The target is an alpha-L-fucosidase domain protein from Bacteroides, possibly a single domain of it: MPALPDAWKDGSISGICAKGNFEVDLSWKNGQLAEATIFSKAGEPCTVRYGDKTLSFKTSKGKVYKLALDADRLVIK

The starting antibody Fv, numbered sequentially along each chain, is: VH: QVQLVQSGAEVKKPGASVKVSCKVSGYTFTDYIIHWVRQAPGKGLEWMGGFIVSEDVEIYAQKFQGRVTMTEDTSTDTAYMELSSLRSEDTAVYYCATSPSGSRSSNRLAPWGRGTLVTVSS VL: QSALTQPPSASGSPGQSVTISCTGTSSDVGGSNYVSWYQQHPGKAPKLMIYEVSKRPSGVPDRFSGSKSGNTASLTVSGLQAEDEADYYCSSGGNSFPNIVFGTGTKVTVL

The predicted pose of the binder on its target:
Amino acid sequence: MPALPDAWKDGSISGICAKGNFEVDLSWKNGQLAEATIFSKAGEPCTVRYGDKTLSFKTSKGKVYKLALDADRLVIK
Amino acid sequence: QVQLVQSGAEVKKPGASVKVSCKVSGYTFTDYIIHWVRQAPGKGLEWMGGFIVSEDVEIYAQKFQGRVTMTEDTSTDTAYMELSSLRSEDTAVYYCATSPSGSRSSNRLAPWGRGTLVTVSS
Amino acid sequence: QSALTQPPSASGSPGQSVTISCTGTSSDVGGSNYVSWYQQHPGKAPKLMIYEVSKRPSGVPDRFSGSKSGNTASLTVSGLQAEDEADYYCSSGGNSFPNIVFGTGTKVTVL
Repeated sequence: MPALPDAWKDGSISGICAKGNFEVDLSWKNGQLAEATIFSKAGEPCTVRYGDKTLSFKTSKGKVYKLALDADRLVIK
Repeated sequence: QVQLVQSGAEVKKPGASVKVSCKVSGYTFTDYIIHWVRQAPGKGLEWMGGFIVSEDVEIYAQKFQGRVTMTEDTSTDTAYMELSSLRSEDTAVYYCATSPSGSRSSNRLAPWGRGTLVTVSS
Repeated sequence: QSALTQPPSASGSPGQSVTISCTGTSSDVGGSNYVSWYQQHPGKAPKLMIYEVSKRPSGVPDRFSGSKSGNTASLTVSGLQAEDEADYYCSSGGNSFPNIVFGTGTKVTVL
């Protein structure tokens, strides 16, 4: 299961390849997740963990999923 | 008015799968999340997952990873929940319920289907 | 995550008030205002009574009220009537959308 790194500082990282067939681009600000873009290479289920926030969802091969914080909740869209 | 009509009761053996349907009428298609909630006899409510129609995204409770599949057929306005590798503890009433797809109201389940009893017996 | 904690039972005489607690953590009840309450009569589907801590859907009488302080939400049923005898469940949206966590349930008995 892929998971996002916890407690990052401001900035962004692109092109991170998570084990389990995902390519992940992250950005953050003031130590908080601003956006995560997840590319599903093989259509495997994806679990994102950010601190105490966990979201599990199914993916389609070749699709991109965007996650963000909305009112301190982890959301997908 | 939105109404949810669920398929009838089912009896299954351990190891089988079950697929419960939930036909939605009165539904503005992209406005809702279809949730699946189960309740074992004499027990509480347990959220299994949901399908965000506008995003075509299936979200599941981690407990059911690998066993639950939630789909929707837009030509018939019918949502489906399939649970595989059934065990006796999966005996429960399975409900579908809706919430608005806006981010502020995910925990506002209304209306509910009447429930589908699935009995898993040896 | 773990279910929200509710007392297993509560009771009152007609006309009295009953308050049901729903205790979670800062990650769910304490972290947002997405707290709801459901009433369930035997053999029936749950019915939404309160959402967003204290809001009532159309058709729910104002004798049902909700509140929250810290990690604990409360449902108060005033002017208790025989028809209020049912199971009551709280729920929280927690810290991920559209996830839902239900409480353990409270059986309300009208004496």

Every structure and binding outcome described here is computed rather than measured.

## Candidate 1

Light-chain p.Ser96Thr + p.Phe97Ile + p.Asn99Phe alters CDR-L3. Ser96 hydrogen-bonds to the target's Thr54 backbone and rests against Leu55, Phe97 covers Arg73 and Val75 while pairing backbones with Leu74, and Asn99 grazes Thr54 and Leu55. When these mutations are applied, binding should weaken sharply. No reliable pose emerges, but two new β-branched side chains may fit poorly against the target's strands. The starting design remains the running best until a candidate surpasses it.

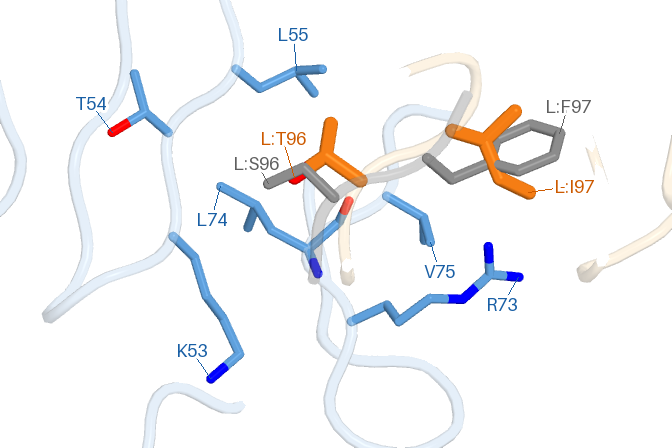
Light-chain p.Ser96Thr + p.Phe97Ile is overlaid on the earlier pose, with old side chains gray, new ones orange and target Thr54, Leu55, Arg73 and Val75 blue. Throughout, dashed lines are the polar contacts of just the one model drawn; the text follows the consensus of the predictions, so the two can differ.

## Candidate 2

Heavy-chain p.Glu58Asp joins light-chain p.Ser96Asp + p.Phe97Ile. Besides the two CDR-L3 contacts, this involves CDR-H2 Glu58, which holds target Lys58 by a salt bridge and a backbone hydrogen bond. With these mutations, the binder is predicted to hold far less firmly. Its placement is uncertain; aspartate keeps the charge of Glu58 but may lack its reach.

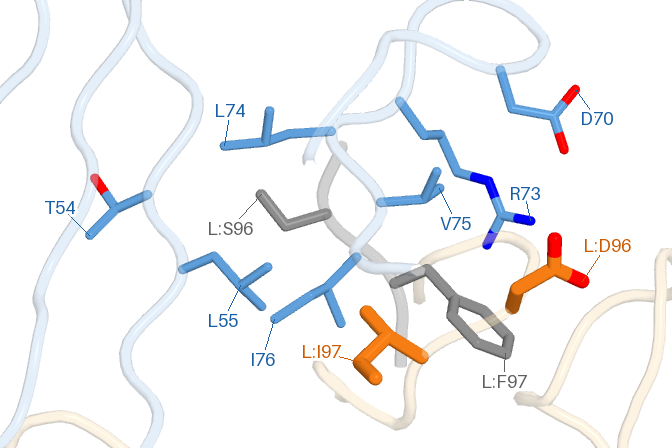
Light-chain p.Ser96Asp + p.Phe97Ile is overlaid on the earlier pose near target Thr54, Leu55 and Val75.

## Candidate 3

Heavy-chain p.Ile59Pro + p.Ser103Val + p.Arg104Ser accompanies light-chain p.Phe97Tyr. Ile59 lies against target Leu55 and Ile76; in CDR-H3, Ser103 hydrogen-bonds to Asp70 and Arg73, and Arg104 ion-pairs with Asp70. This sequence is predicted to bind much more loosely, without a dependable pose. Proline may distort CDR-H2 and serine cannot form a salt bridge, so the conservative tyrosine cannot be judged separately.

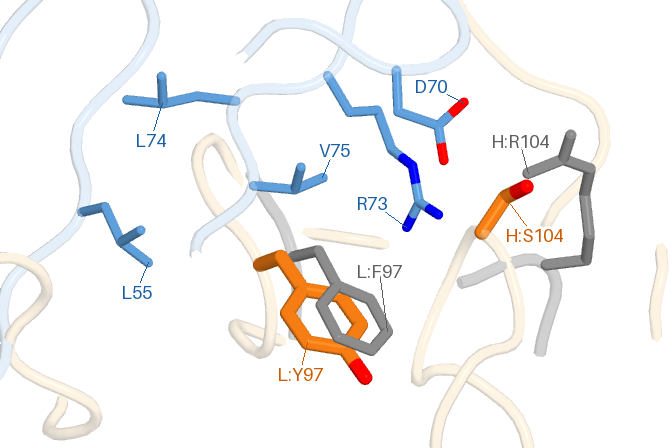
Heavy-chain p.Arg104Ser and light-chain p.Phe97Tyr are overlaid on the earlier pose near target Asp70, Arg73 and Val75.

## Candidate 4

Heavy-chain p.Glu58Tyr + p.Ser103Val and light-chain p.Phe97Val replace partners of target Lys58, Asp70 and Val75, respectively. The resulting binder is expected to be far looser than the running best. Its contacts are unresolved, but tyrosine forfeits an ion pair and valine offers much less nonpolar surface than phenylalanine.

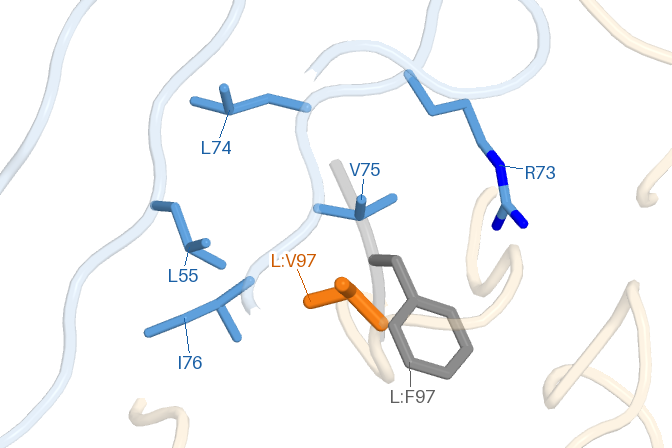
Light-chain p.Phe97Val is overlaid on the earlier pose near target Arg73, Leu74 and Val75.

## Candidate 5

Heavy-chain p.Glu55Leu + p.Val57Leu + p.Glu58Ala + p.Ser103Gly mainly changes CDR-H2, where Glu55 touches target Lys77 and Val57 meets Tyr65 and Ile76. In predicted binding, the variant is severely impaired. No convincing complex forms even with the light chain intact, possibly because alanine cannot ion-pair with target Lys58.

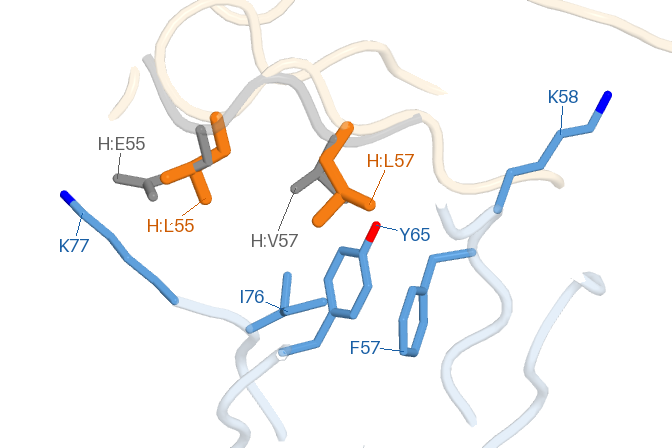
Heavy-chain p.Glu55Leu + p.Val57Leu is overlaid on the earlier pose near target Tyr65, Ile76 and Lys77.

## Candidate 6

Heavy-chain p.Val57Ser comes with light-chain p.Asn95Asp + p.Ser96Glu + p.Asn99Thr. Asn95 hydrogen-bonds to target Asp52, leans on Lys53 and pairs backbones with Leu74. Against the running best, the variant ranks far lower for predicted binding. The pose is undetermined, but aspartate would exchange a hydrogen-bond donor for a negative charge beside target Asp52, and serine would weaken the nonpolar contact with Ile76.

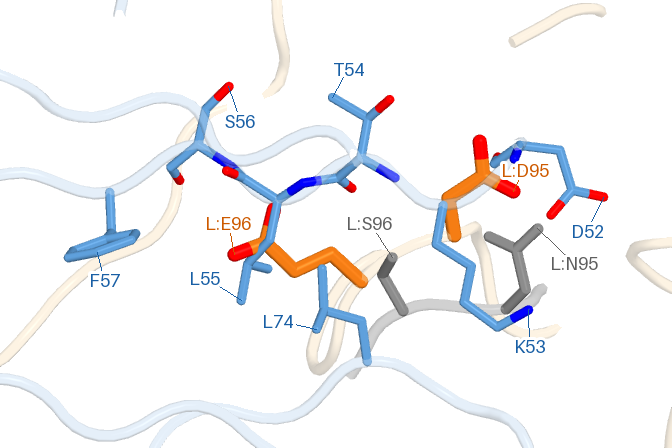
Light-chain p.Asn95Asp + p.Ser96Glu is overlaid on the earlier pose near target Asp52, Lys53 and Thr54.

## Candidate 7

Heavy-chain p.Glu55Lys is combined with light-chain p.Gly31Tyr + p.Tyr34Arg + p.Gly94Leu. Glu55 touches target Lys77. In CDR-L1, Gly31 has no lasting contact and Tyr34 rests on target Arg73, which CDR-L3 Gly94 only brushes. When these mutations are applied, binding should strengthen, and all four are carried forward.

Tyr31 now lies against target Asp72 and hydrogen-bonds to its side chain and backbone, a plausible source of the gain, though it is not tested alone. Lys55 still touches Lys77, Leu94 still only brushes Arg73, and heavy-chain Thr69 loses its hydrogen bond to target Lys58. Arg34 brings a like charge near Arg73, so charge complementarity does not explain the result.

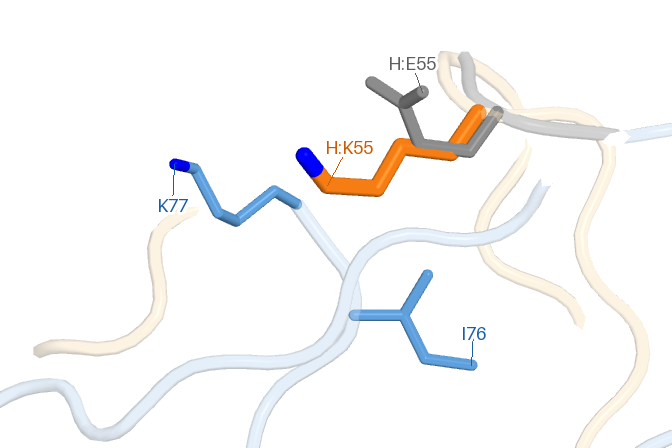
Heavy-chain p.Glu55Lys is shown with target Ile76 and Lys77.

## Candidate 8

Heavy-chain p.Glu58Phe + p.Ser106Leu joins light-chain p.Asn95Lys + p.Ser96Ala. Ser106 now has no stable contact, whereas Glu58, Asn95 and Ser96 bond to target Lys58, Asp52 and Thr54. With these mutations, the modelled hold is far weaker, and no trustworthy pose remains. Lysine might complement Asp52, but it could also repel target Lys53, while phenylalanine and alanine remove polar contacts.

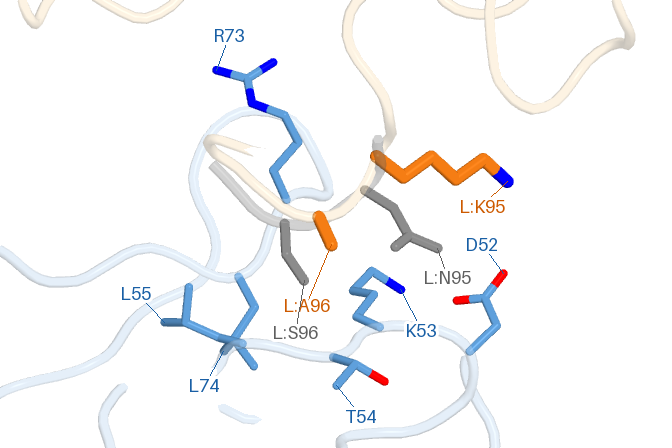
Light-chain p.Asn95Lys + p.Ser96Ala is shown with target Asp52, Lys53 and Thr54.

## Candidate 9

Heavy-chain p.Lys55Glu and light-chain p.Tyr31Gly + p.Leu94Gly revert the residues facing target Lys77, Asp72 and Arg73, leaving only light-chain Arg34 different from the start. This sequence is predicted to bind much more loosely. Gly31 loses the Asp72 contacts, Glu55 merely skims Lys63 and Lys77, Gly94 still grazes Arg73, and heavy-chain Tyr60 leaves target Pro45. Arg34 alone therefore appears insufficient for the earlier gain.

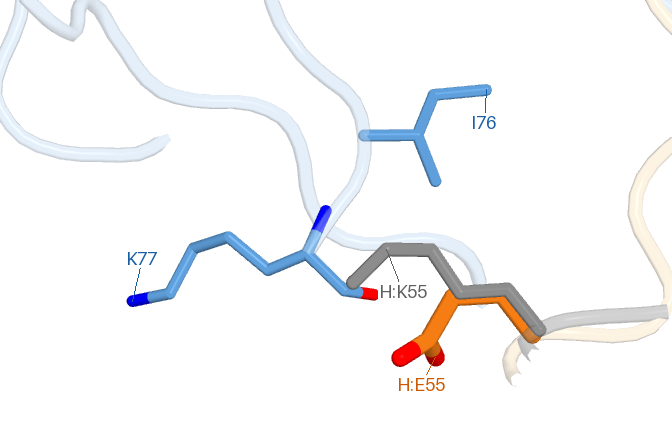
Heavy-chain p.Lys55Glu is shown with target Ile76 and Lys77.

## Candidate 10

Heavy-chain p.Ser103Gly accompanies light-chain p.Arg34Tyr + p.Ser96Asn. Ser103 bonds to target Asp70 and Arg73, Arg34 sits near Arg73, and Ser96 meets Thr54 and Leu55. The resulting binder is expected to be far looser than the running best, with no settled pose. Removing the like charge does not rescue it; asparagine may be a poor fit in the serine's place.

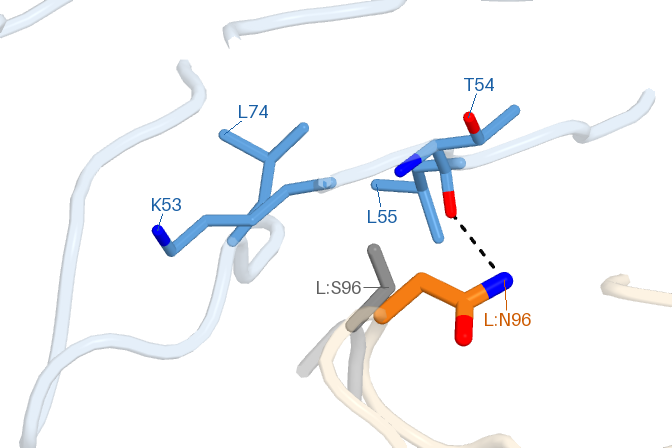
Light-chain p.Ser96Asn is shown with target Thr54 and Leu55.

## Candidate 11

Heavy-chain p.Asp56Gly + p.Ile59Gly + p.Ser106Gly is paired with light-chain p.Ser27Asn. Asp56 ion-pairs with target Lys63 and Ile59 contacts Leu55, while Ser106 has no steady partner and Ser27 grazes Asp52. Predicted binding is greatly impaired. The binder cannot be placed reliably, perhaps because the glycines remove both CDR-H2 contacts and loosen the loops.

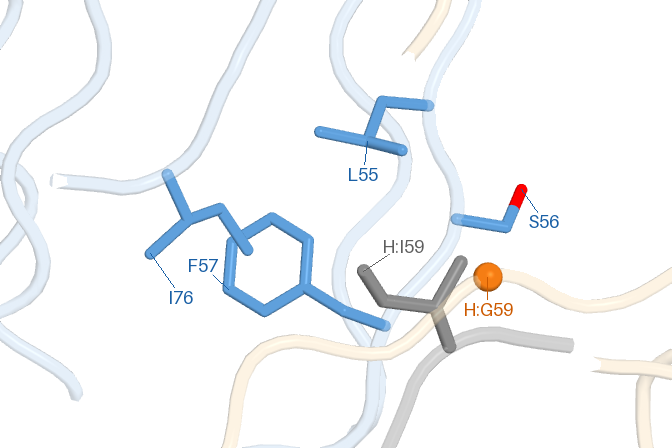
Heavy-chain p.Ile59Gly is overlaid on the earlier pose near target Leu55 and Ile76.

## Candidate 12

Light-chain p.Arg34Gly + p.Ser96Gln + p.Phe97Ile changes two neighbours of target Arg73 and the serine bonded to Thr54. Benchmarked against the running best, the variant ranks far lower for computed binding. No clear pose results. Isoleucine is nonpolar, but may not reproduce the flat ring surface that Phe97 presents to Arg73 and Val75.

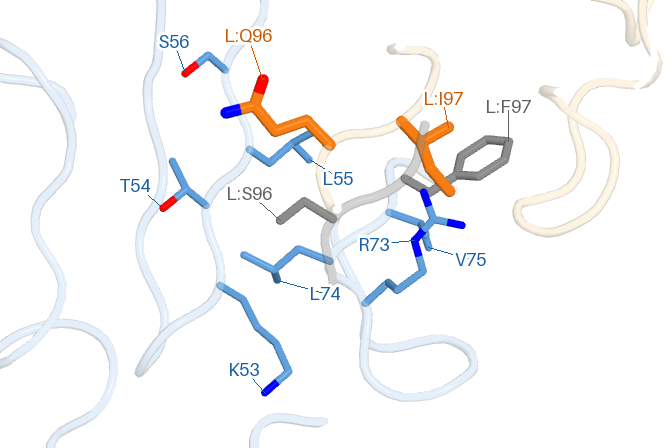
Light-chain p.Ser96Gln + p.Phe97Ile is shown with target Thr54, Leu55, Arg73 and Val75.

## Candidate 13

Light-chain p.Tyr31Leu + p.Asn95Leu + p.Ser96Gly replaces the hydrogen-bond partners of target Asp72, Asp52 and Thr54. When these mutations are applied, binding should weaken greatly. The arrangement is uncertain, but none of the replacements has a side chain able to hydrogen-bond, which probably suits this polar patch poorly.

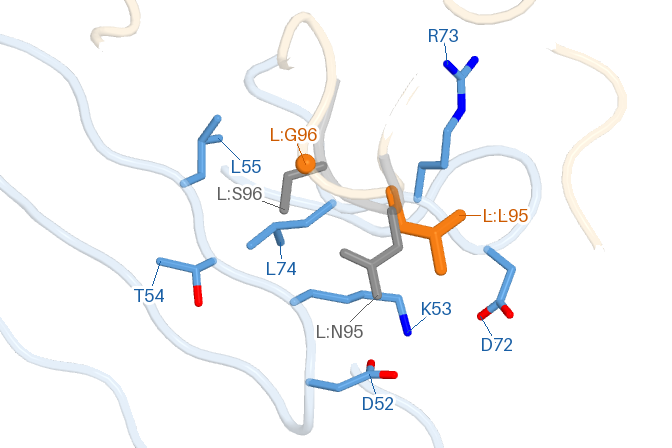
Light-chain p.Asn95Leu + p.Ser96Gly is overlaid on the earlier pose near target Asp52, Lys53 and Thr54.

## Candidate 14

Heavy-chain p.Ser103Glu joins light-chain p.Tyr31Arg + p.Ile100Thr. Ser103 bonds to target Asp70 and Arg73, Tyr31 engages Asp72, and CDR-L3 Ile100 has no persistent contact. With these mutations, the binder is predicted to hold more firmly, and all three enter the running best.

Arg31 forms salt bridges with both target Asp52 and Asp72, despite nearby Lys53. Its long, cationic side chain plausibly suits this acidic pair, although its contribution is not isolated. Neither Glu103 nor Thr100 makes steady contact, so the Ser103 bonds appear dispensable here. Heavy-chain Arg104 gains a backbone hydrogen bond to target Arg73 and contact with Val75, and heavy-chain Thr69 regains Lys58. Light-chain Asn95 loses its bond to the Asp52 backbone but keeps that to the side chain.

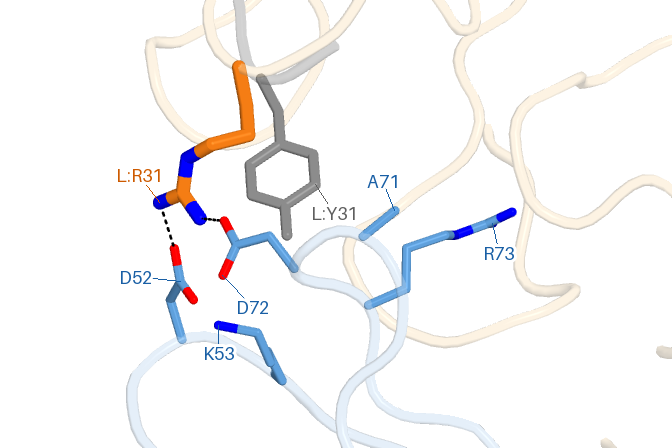
Light-chain p.Tyr31Arg is shown with target Asp52, Lys53 and Asp72.

## Candidate 15

Heavy-chain p.Arg104His accompanies light-chain p.Ser27Ile + p.Asn95His + p.Phe97Leu. Arg104 and Phe97 both contact target Arg73 and Val75, while Asn95 bonds to Asp52 and Ser27 skims it. This sequence is predicted to bind far more loosely, with no credible pose. Histidine, shorter and mostly neutral, is unlikely to preserve the salt bridge from Arg104 to target Asp70.

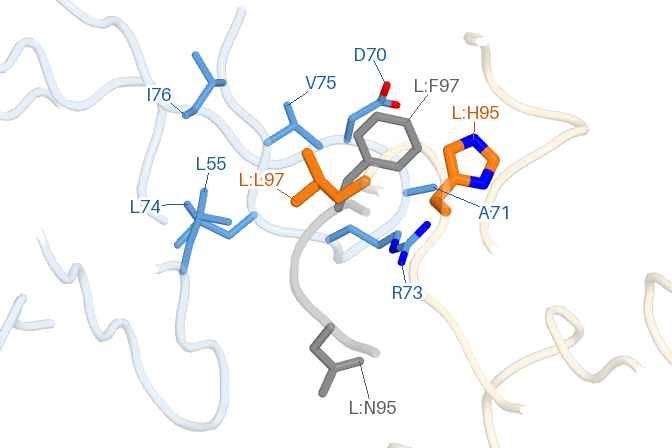
Light-chain p.Asn95His + p.Phe97Leu is overlaid on the earlier pose near target Arg73, Leu74 and Val75.

## Candidate 16

Heavy-chain p.Arg104Phe comes with light-chain p.Arg31Phe + p.Gly93Glu + p.Phe97Leu. The arginines pair with target Asp70, Asp52 and Asp72; Gly93 brushes Arg73, on which Phe97 rests. The resulting binder is expected to be much looser than the running best. Its contacts cannot be assigned, but phenylalanines would leave all three aspartates without these counter-charges.

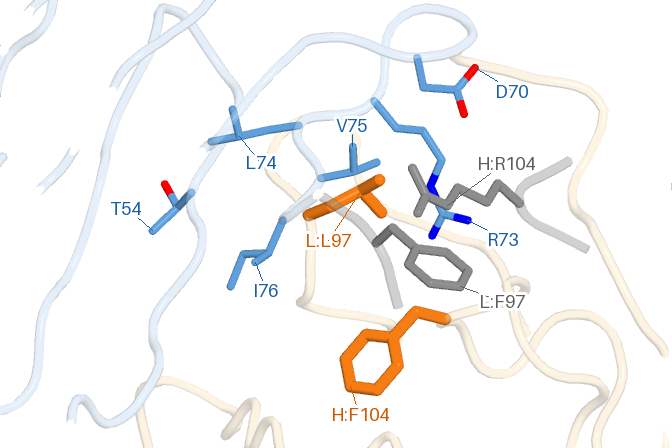
Heavy-chain p.Arg104Phe and light-chain p.Phe97Leu are overlaid on the earlier pose near target Asp70, Arg73 and Val75.

## Candidate 17

Heavy-chain p.Lys55Glu and light-chain p.Arg31Gly + p.Arg34His replace residues touching target Lys77, the Asp52 and Asp72 pair, and Arg73. In predicted binding, the variant is heavily impaired, and its pose is unreliable. As in candidate 9, emptying position 31 may be costly, but Lys55 reverts in both, so their effects remain entangled.

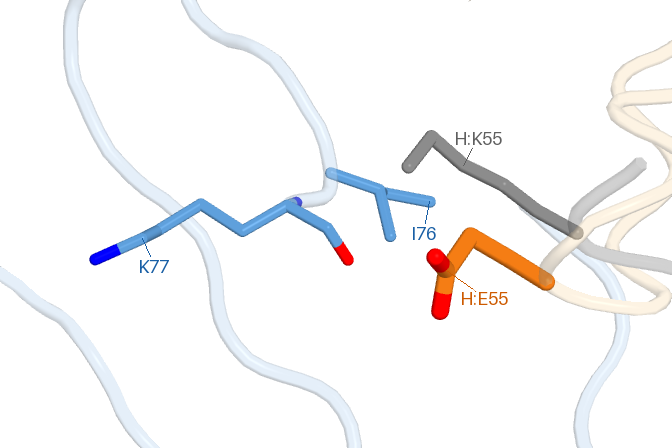
Heavy-chain p.Lys55Glu is shown beside target Ile76 and Lys77.

## Candidate 18

Heavy-chain p.Asp56Asn + p.Ser106Val joins light-chain p.Ser27Asp + p.Leu94Pro. The first three residues only graze target Lys63, Arg73 and Asp52, respectively, while Leu94 now has a backbone hydrogen bond with Arg73. Against the running best, the variant ranks far lower for predicted binding. No firm pose is found; proline may distort CDR-L3, and Asp27 may repel target Asp52.

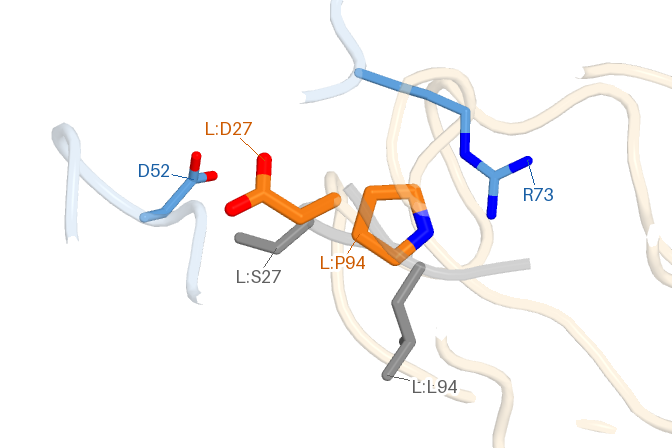
Light-chain p.Ser27Asp + p.Leu94Pro is overlaid on the earlier pose near target Asp52 and Arg73.

## What the target favors

The best design overall is candidate 14, which has a confidently modelled interface and far better predicted binding than the start. It carries heavy-chain p.Glu55Lys + p.Ser103Glu and light-chain p.Gly31Arg + p.Tyr34Arg + p.Gly94Leu + p.Ile100Thr.

Its sequence is: VH: QVQLVQSGAEVKKPGASVKVSCKVSGYTFTDYIIHWVRQAPGKGLEWMGGFIVSKDVEIYAQKFQGRVTMTEDTSTDTAYMELSSLRSEDTAVYYCATSPSGERSSNRLAPWGRGTLVTVSS VL: QSALTQPPSASGSPGQSVTISCTGTSSDVGRSNRVSWYQQHPGKAPKLMIYEVSKRPSGVPDRFSGSKSGNTASLTVSGLQAEDEADYYCSSGLNSFPNTVFGTGTKVTVL

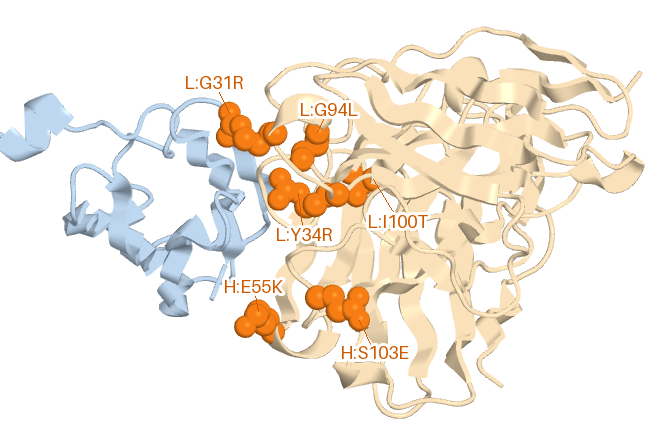
The final complex is shown with the target pale blue, the binder pale orange and side chains differing from the start as orange spheres.

The predictions favor long, charged side chains at three sites: light-chain Arg31 between target Asp52 and Asp72, heavy-chain Arg104 against Asp70, and heavy-chain Glu58 against Lys58. They also favor preserving light-chain CDR-L3, with an amide at 95 for target Asp52, a small hydroxyl at 96 for Thr54, and a phenyl ring at 97 over Arg73 and Val75. Heavy-chain Val57 and Ile59 supply nonpolar contacts to target Ile76 and Leu55, while framework Tyr60, Gln62, Val68 and Thr69, never mutated, hold the stretch from target Ser56 to Lys58.

The predictions disfavor removing those salt bridges, replacing light-chain residues 95 to 97, or introducing proline or glycine at contacting loop positions. Like charges near target Arg73 and Lys77 appear tolerated. Because every candidate combines several mutations, these preferences for individual positions remain inferences.